A proline in a surface loop sits at the heart of this site on the target, a bacterial histidine triad nucleotide-binding protein. The starting antibody Fv surrounds it with aromatic rings from both chains. All structures here are computed, and each gain or loss in binding is a prediction from the modelled interface, with nothing measured.

Target: MCDCIFCKIVKGDIPSPRLYEDENFIVIRDINPLCKVHDLIITKKHIKSVNEIEKEDEKVFASLFTVAKKIAALENMSESGYRVVVNSGKDSGQAVPHFHAHVLGGEDLKGKLQGM

Starting design: VH: QVQLVQSGGEVKKPGASVKVSCKASGYTSTFYYDSWVRQAPGQGLEWMGWIDPKYGNTNYEQKFQGRVTMTTDTSTGTAYMELRSLTSDDTAVYYCARNPSLVVSSSGGDAGIVWGQGTTVTVSS VL: DIQLTQSPDSLAVSLGERATINCKSSQSLYYSYFNRNFLAWYQQKPGQPPKLLIYWASRRDSGVPDRFSGSGSGTDFTLTISSLQAEDVAVYYCQQHADSPFTFGGGTKVDIK

This is the structural model for those sequences.
């Protein structure tokens, strides 16, 4: 396990209330939200990006969108809609080399979030 | 409107245990962590640990590891800190504090940390 | 462990004058993803719990008067009271939330000269 910020949060060296947790993921709220609801689905295993997902990691990601669905329900966005974004690599704007998916919503996002 | 009300002061003998309670009122969020901090007479503040009770995550300062247990009854919103094997060095005011963590803007619930009033624990023979 | 060193240990300031309190961290408290320094300032009056003044090094908590300001980044932080009032007589503590254990500085006692 590395020293990146998400590894520290997964280990509990930095506290953040967990909206959701299972054997593969934690979910926390971003403290710099880009819109009304901005949650982060973070892998417990340190997988640096989409490009570093291996065959044995497929079980980890099998529930990614089920977790996103649960988070959308928690945030009251099931009916209104939401965006799930995964950035991979420098040109996407991935700032932390630890896999995370953004769940965004709570307002109209059409034509917004340039550079996400 | 959010208040943390702690249990009353206690006098204990060396070797005993103490369990301090911290009850929240007016707090509606289910996403928080509780911290415990103590202050010996005439001294500064000393962090003891925190708990995120929803999934059972804890982090205790090393000097208390093995002697402290932090729990939260999520149905009542009451936090507890138990300190075992007391010595006179444990004489202090014990504070609970509830954090929304890394404050989330309009959707994150309470904006800041809330402190309890303190509980005086005196350890004397 | 991250150590926080406050200076001075105490200071006396005339009413209406500026009080300046420093907090130095043994390690950087900055995380680039959040663009935040994980440093808070607390005020504590006798017989009372600590009261949050400043979080993220420079953000005033709700209800904190404008005369309180925080500044600094990385390892060096400052709390400034621009015009000291009688009710500001207290002990002031910095605390870091960047890494466990979440240590406090030793405190700075502020009195009226």
């Amino acid at each position: 396990m590395c020293d990146c910020i998400f590894c520290k949060i997964v280990k509990g060296d930095i506290p953040s209330p967990r909206l959701y947790e299972d054997e593969n993921f934690i979910v926390i709220r971003d403290i710099n939200p880009l819109c009304k609801v901005h949650d982060l689905i973070i892998t417990k295993k340190h997988i640096k990006s989409v490009n570093e997902i291996e065959k044995e990691d497929e079980k980890v990601f099998a529930s990614l969108f089920t977790v996103a669905k649960k988070i959308a329900a928690l945030e009251n966005m099931s009916e209104s809609g939401y965006r799930v974004v995964v950035n991979s690599g420098k040109d996407s704007g991935q700032a932390v080399p630890h896999f995370h998916a953004h769940v965004l919503g709570g307002e109209d996002l059409k034509g917004k979030l340039q550079g996400m | 409107q959010v208040q943390l009300v702690q249990s009353g002061g206690e006098v204990k003998k060396p070797g005993a245990s103490v369990k301090v309670s911290c009850k929240a009122s007016g707090y509606t969020s289910t996403f928080y962590y509780d911290s415990w901090v103590r202050q010996a007479p005439g001294q500064g503040l000393e962090w003891m640990g925190w708990i995120d009770p929803k999934y059972g995550n804890t982090n205790y300062e090393q000097k208390f590891q093995g002697r402290v247990t932090m729990t939260t009854d999520t149905s009542t919103g009451t936090a507890y800190m138990e300190l075992r094997s007391l010595t006179s060095d444990d004489t202090a005011v014990y504070y609970c504090a509830r954090n929304p963590s890394l404050v989330v803007s309009s959707s994150g619930g309470d904006a800041g940390i809330v402190w309890g009033q303190g509980t005086t624990v005196t350890v004397s023979s | 462990d991250i150590q926080l060193t406050q200076s001075p240990d105490s200071l006396a300031v005339s009413l209406g004058e500026r009080a300046t309190i420093n907090c130095k961290s043994s390690q950087s408290l900055y995380y680039s993803y959040f663009n935040r320094n994980f440093l808070a300032w607390y005020q504590q009056k006798p017989g009372q719990p600590p009261k949050l003044l400043i979080y993220w090094a420079s953000r005033r908590d709700s209800g904190v008067p404008d005369r309180f300001s925080g500044s600094g980044s990385g390892t060096d932080f400052t709390l400034t009271i621009s015009s000291l009032q009688a009710e500001d007589v207290a002990v002031y503590y910095c605390q870091q939330h960047a890494d466990s254990p979440f240590t406090f500085g030793g405190g700075t006692k502020v009195d009226i000269k």

Numbering runs sequentially along each chain. Antibody residues are marked VH or VL, and unmarked residues, such as that proline, P15, belong to the target. Each round is compared with the working design, the best so far.

## Round 1: VL S100G

VL S100G, in CDR-L3, ranks higher and enters the working design. The serine rests against target D13, and their backbones share a hydrogen bond. Glycine keeps the bond without the side-chain contact, while VH Y33 gains contact with S16. A smaller, more flexible residue may let the backbones meet more comfortably.

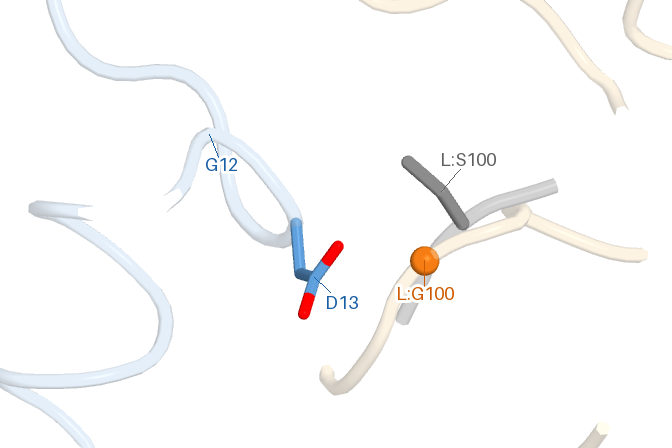
VL S100G near target G12 and D13, with the old side chain gray, the new one orange and target residues blue. Only one of the repeated predictions is pictured each time, with dashes for its possible hydrogen bonds; the description keeps to bonds found in a majority of the models.

## Round 2: VH Y55L and VL F34Y

Together, VH Y55L and VL F34Y give a poorer predicted binder and are discarded. In CDR-H2, the tyrosine lies across target R18, Y20 and E21, whereas leucine reaches only R18. In CDR-L1, VL Y34 keeps the contacts with I5 and I31 but loses the backbone hydrogen bond to N32. Either loss could matter.

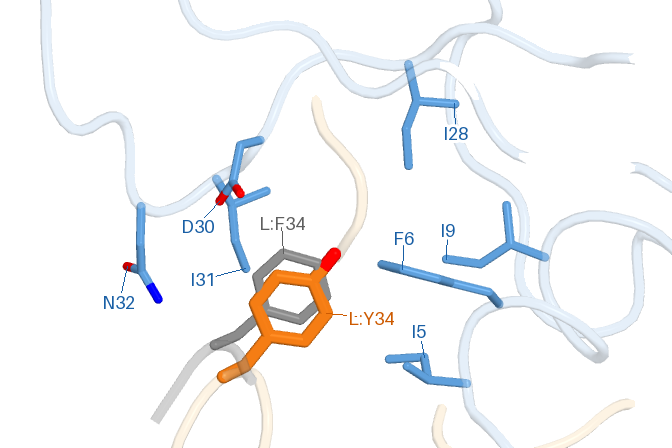
VL F34Y with target I5, I31, N32 and their neighbors.

## Round 3: VL F102I

With VL F102I, the design is predicted to bind better, and the mutation stays. This CDR-L3 phenylalanine touches target I14 and P15, while isoleucine touches only P15. Elsewhere, VH K54 gains a hydrogen bond to the L19 backbone, though VH D52 nears the like-charged E21. A compact hydrophobic side chain may fit the proline better.

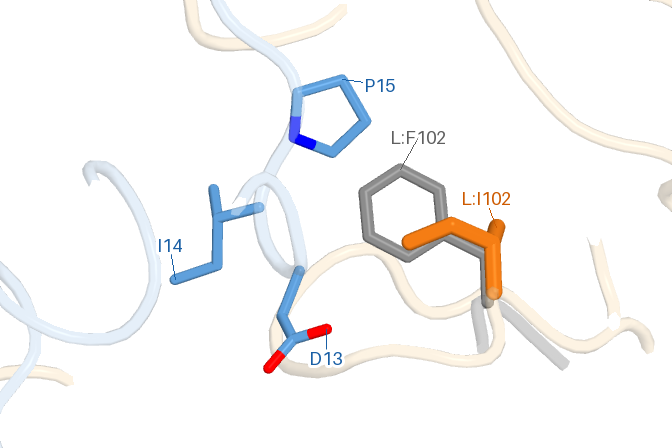
VL F102I beside target D13, I14 and P15.

## Round 4: VL Y33W

VL Y33W ranks lower, so the tyrosine remains. From CDR-L1, it nestles against target F6, L40 and V96 and hydrogen-bonds to D30. Tryptophan loses that bond and lies against A95, V96 and H102 instead. The larger ring may be too bulky for the tyrosine's pocket.

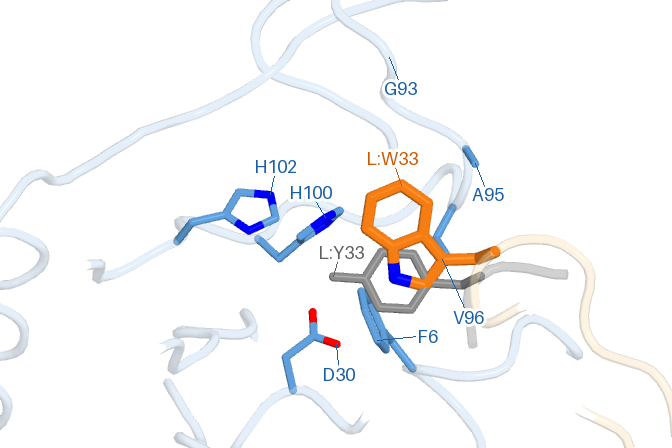
VL Y33W among target F6, D30, A95, V96 and H102.

## Round 5: VH P100A

VH P100A leaves the ranking about where it was and is not adopted. Proline and alanine alike only graze target P17, so the proline's rigidity seems to matter little at this CDR-H3 position.

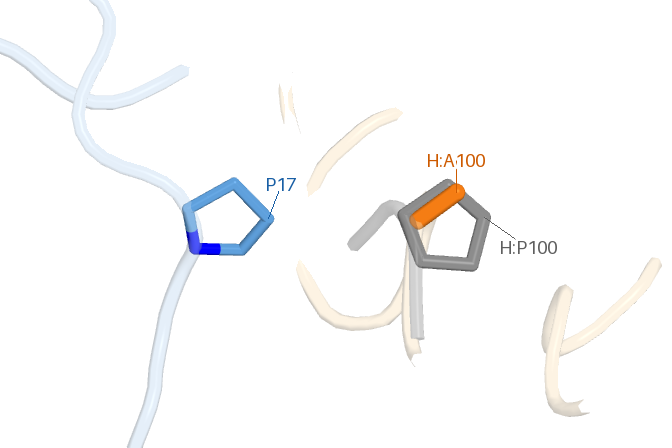
VH P100A near target P17.

## Round 6: VL H97I

Predicted binding holds steady with VL H97I, which is set aside. The CDR-L3 histidine brushes target I14, and isoleucine brushes I14 and P15. VH F31 picks up R29 and VH D52 moves away from E21, without evident benefit.

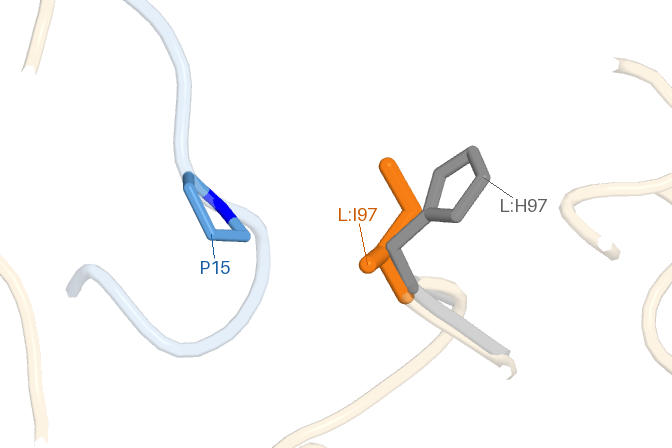
VL H97I near target P15.

## Round 7: VL G100Q

VL G100Q makes a far poorer predicted binder, and glycine stays. The backbone hydrogen bond to target D13 survives, but glutamine presses against that residue, as serine did. Both rank below glycine, which suggests that a side chain here crowds the target loop.

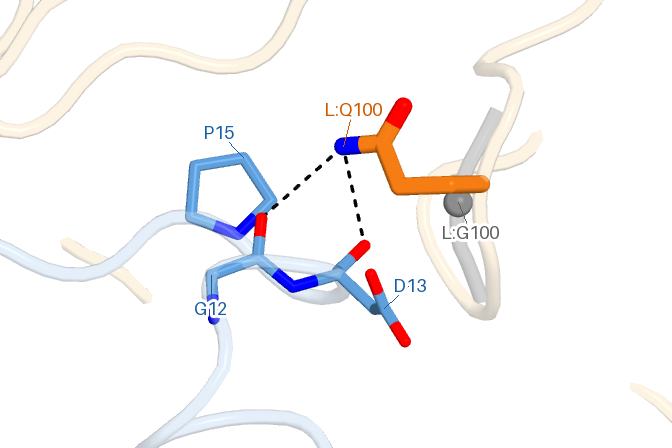
VL G100Q beside target G12, D13 and P15.

## Round 8: VH I113D

The design ranks far lower with VH I113D, which is rejected. Neither residue makes lasting contact with the target, so the contacts offer no explanation. Replacing a hydrophobic side chain with a charge may unsettle the base of CDR-H3.

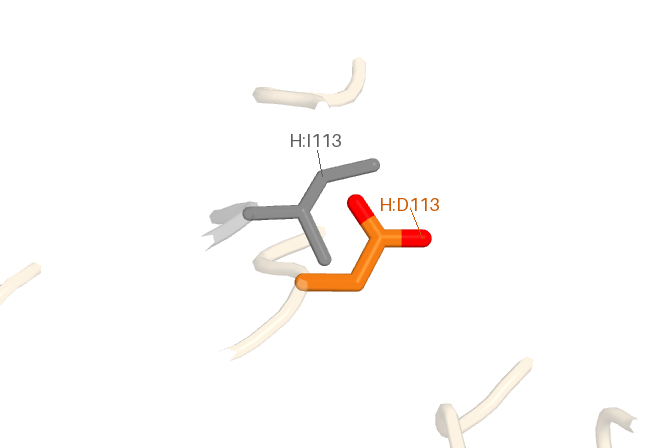
VH I113D, with no target residue close enough to draw.

## Round 9: VH W50Y and VH Y55W

VH W50Y and VH Y55W together yield a better predicted binder, and both are carried forward. VH Y50 preserves the tryptophan's contacts with target G12 and P15, including the hydrogen bond to the G12 backbone. VH W55 adds L19 to the R18, Y20 and E21 that tyrosine covered, and its hydrogen bond goes to the backbone of R18 instead of E21.

VH K54 loses its bond to L19, and VH D52 draws away from E21. Broader coverage of the target strand is a plausible benefit, but neither mutation is tested alone.

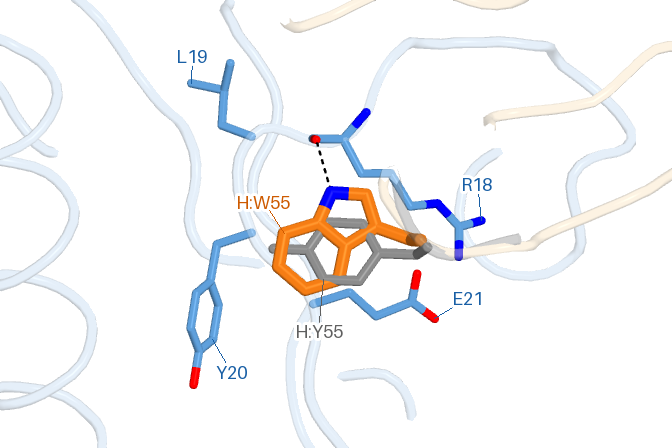
VH Y55W along target R18, L19, Y20 and E21.

## Round 10: VH Y33A and VL Y33H

Combining VH Y33A with VL Y33H gives a design predicted to bind far worse, and neither is kept. The CDR-H1 tyrosine spans target P15, S16 and P17, while alanine hardly reaches P17. VL H33 gives up F6, L40 and the D30 hydrogen bond, settling against A95 and V96 and bonding to the A95 backbone. With both tyrosines changed, this round cannot apportion the loss.

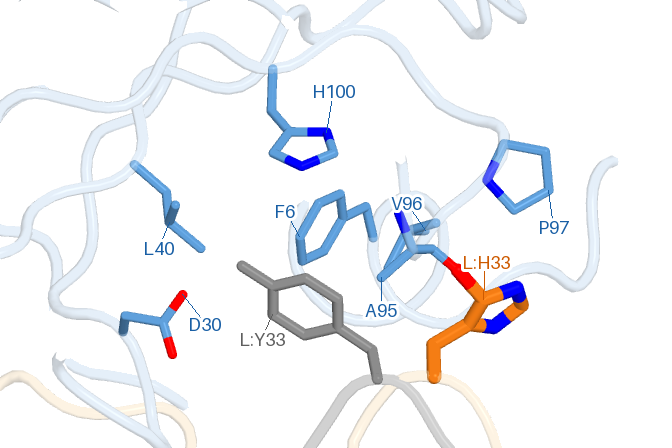
VL Y33H among target F6, D30, L40, A95 and V96.

## Round 11: VL F34Y

On its own, VL F34Y ranks about level with the working design, which keeps phenylalanine. Both rings contact target I5 and I31, and this time tyrosine retains the backbone hydrogen bond to N32 and also leans against it. That tolerance points to VH Y55L as the likelier cause of the drop in round 2, although the surrounding design has since changed.

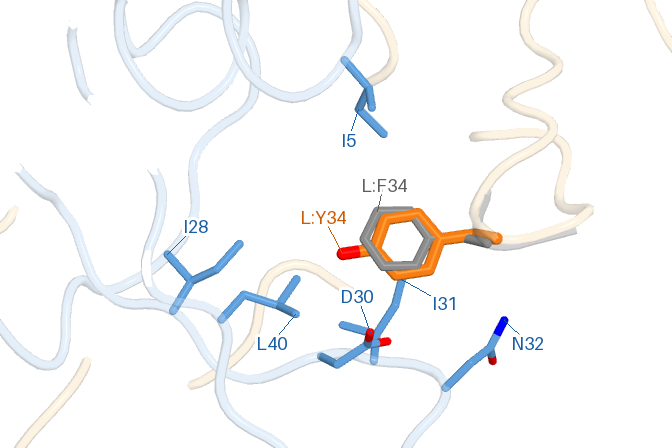
VL F34Y with target I5, I31, N32 and nearby residues.

## Round 12: VH F31L and VL R36K

Pairing VH F31L with VL R36K makes no clear difference to predicted binding, so both are dropped. In CDR-H1, phenylalanine contacts target L19 and L74, while leucine trades L74 for P17, R18 and R29. In CDR-L1, lysine preserves arginine's hydrogen bond to N32. Touching more residues does not necessarily improve a design.

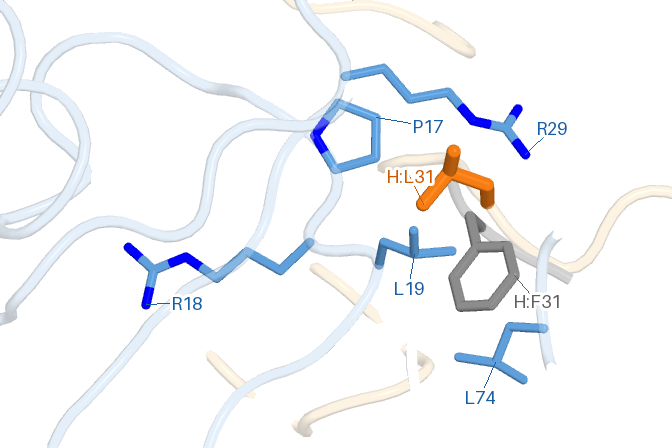
VH F31L among target P17, R18, L19, R29 and L74.

## Round 13: VH N57T

VH N57T ranks about the same and is not retained. Threonine's hydroxyl can donate a hydrogen bond as asparagine's amide does, and either residue links CDR-H2 to target E21.

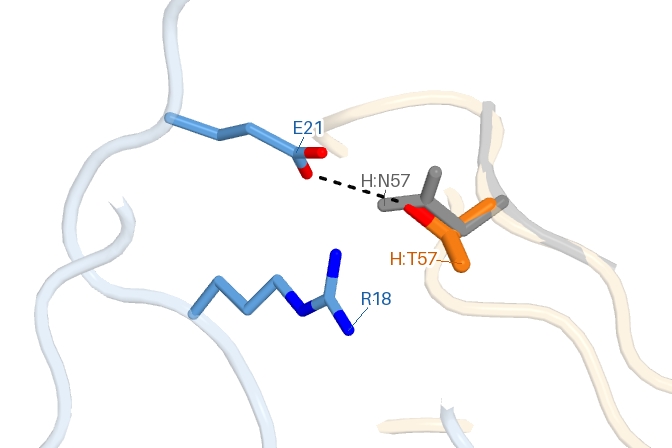
VH N57T near target R18 and E21.

## Round 14: VL Y33H and VL W56D

With VL Y33H and VL W56D, predicted binding is roughly unchanged, and the working design stands. Histidine again loses target F6, L40 and D30 while touching A95 and V96. In CDR-L2, aspartate abandons the tryptophan's contact with I31.

Neighbors may compensate, since VL F34 now reaches F6, and VL R36 lies against I31 and hydrogen-bonds to its backbone. The D30 bond thus looks dispensable here, and VH Y33A becomes the stronger suspect in round 10.

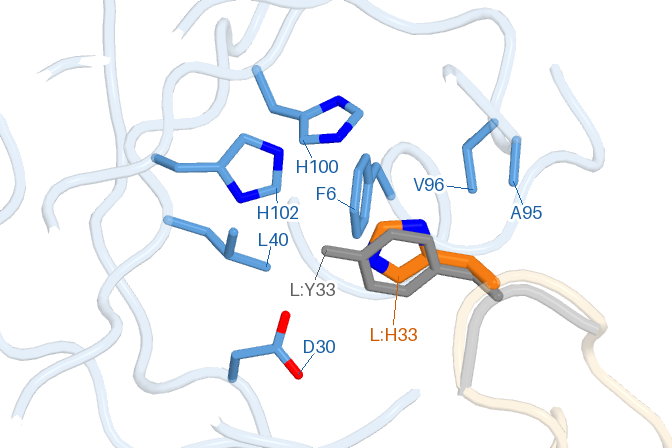
VL Y33H among target F6, D30, L40, A95 and V96.

## Round 15: VH V104G and VL H97F

The combination of VH V104G and VL H97F ranks higher and joins the working design. The CDR-H3 position has no stable target contact before or after, and VL F97 only skims I14, as histidine did. The new contact is between VL F38 and target I5. An indirect adjustment of the loops is plausible, but cannot be assigned to either mutation.

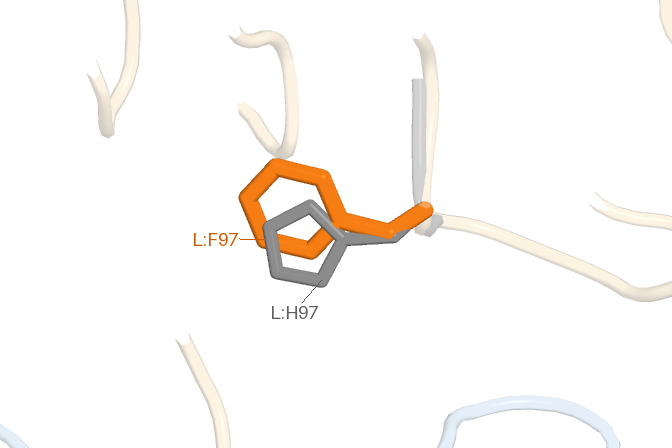
VL H97F, with no target residue close enough to draw.

## Round 16: VL Y31F

VL Y31F is neither a better nor a poorer predicted binder, so tyrosine stays in this CDR-L1 position. Removing the hydroxyl costs the hydrogen bond to target K8, but the ring still lies against I5 and I14. That hydrophobic contact probably matters more.

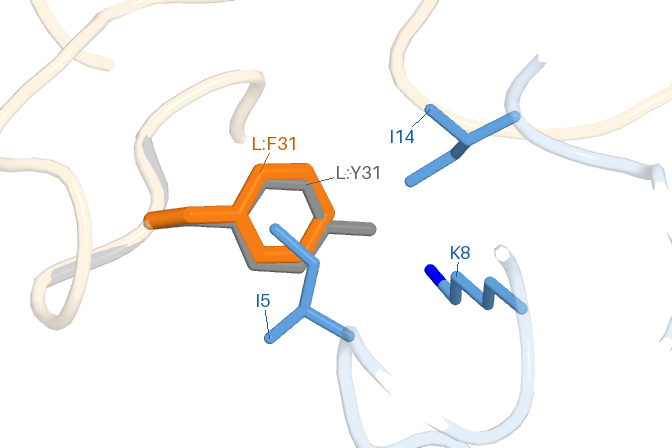
VL Y31F beside target I5, K8 and I14.

## Round 17: VH S101T and VL N35D

VH S101T with VL N35D leaves the ranking essentially unmoved, and neither is adopted. Before and after, the CDR-H3 residue only grazes target P17 and the CDR-L1 residue only grazes N32. These peripheral positions seem to tolerate the added methyl group and charge.

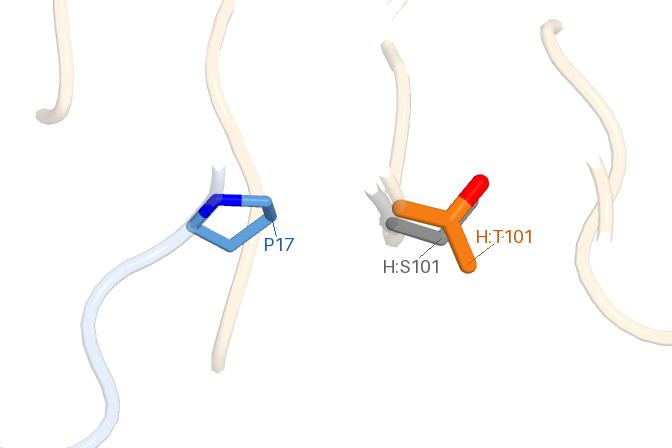
VH S101T near target P17.

## The resulting design

The best design is the one from round 15, carrying VH W50Y, Y55W and V104G with VL H97F, S100G and F102I. It ranks far higher than the start, and its interface is predicted with confidence.

Final design: VH: QVQLVQSGGEVKKPGASVKVSCKASGYTSTFYYDSWVRQAPGQGLEWMGYIDPKWGNTNYEQKFQGRVTMTTDTSTGTAYMELRSLTSDDTAVYYCARNPSLVGSSSGGDAGIVWGQGTTVTVSS VL: DIQLTQSPDSLAVSLGERATINCKSSQSLYYSYFNRNFLAWYQQKPGQPPKLLIYWASRRDSGVPDRFSGSGSGTDFTLTISSLQAEDVAVYYCQQFADGPITFGGGTKVDIK

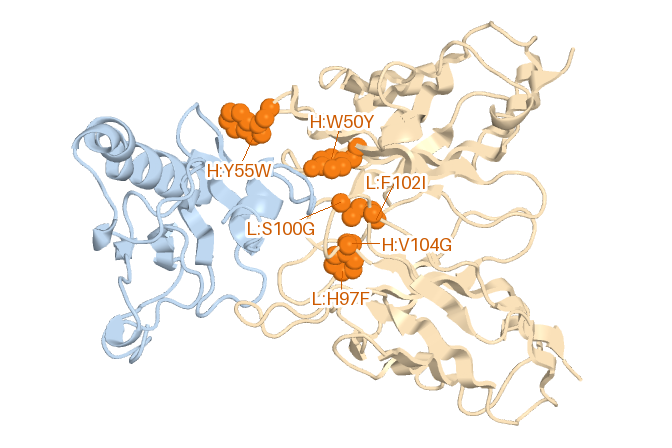
The final complex, with the target pale blue, the binder pale orange and side chains that differ from the start as orange spheres.

## What this target wants

The predictions favor a close fit around the target loop from G12 to P17. That means glycine at VL 100 for the backbone bond to D13, a compact hydrophobic residue at VL 102, and aromatic rings at VH 33 and VH 50 against P15. Along the strand beyond R18, they lean toward a broad aromatic at VH 55, with a small hydrogen-bond donor at VH 57 for E21.

On the light-chain side, the favored design places rings at VL 31, 34 and 38 against target I5, and tyrosine at VL 33 in the pocket by F6 and V96. It also retains a salt bridge from VL D99 to K8 and hydrogen bonds from VH D52 and VH N59 to the target backbone, though none of these bonds is tested by mutation.

The predictions argue against a side chain at VL 100, tryptophan at VL 33 and aspartate at VH 113. Less directly, they also discourage shrinking the aromatics at VH 33 and VH 55.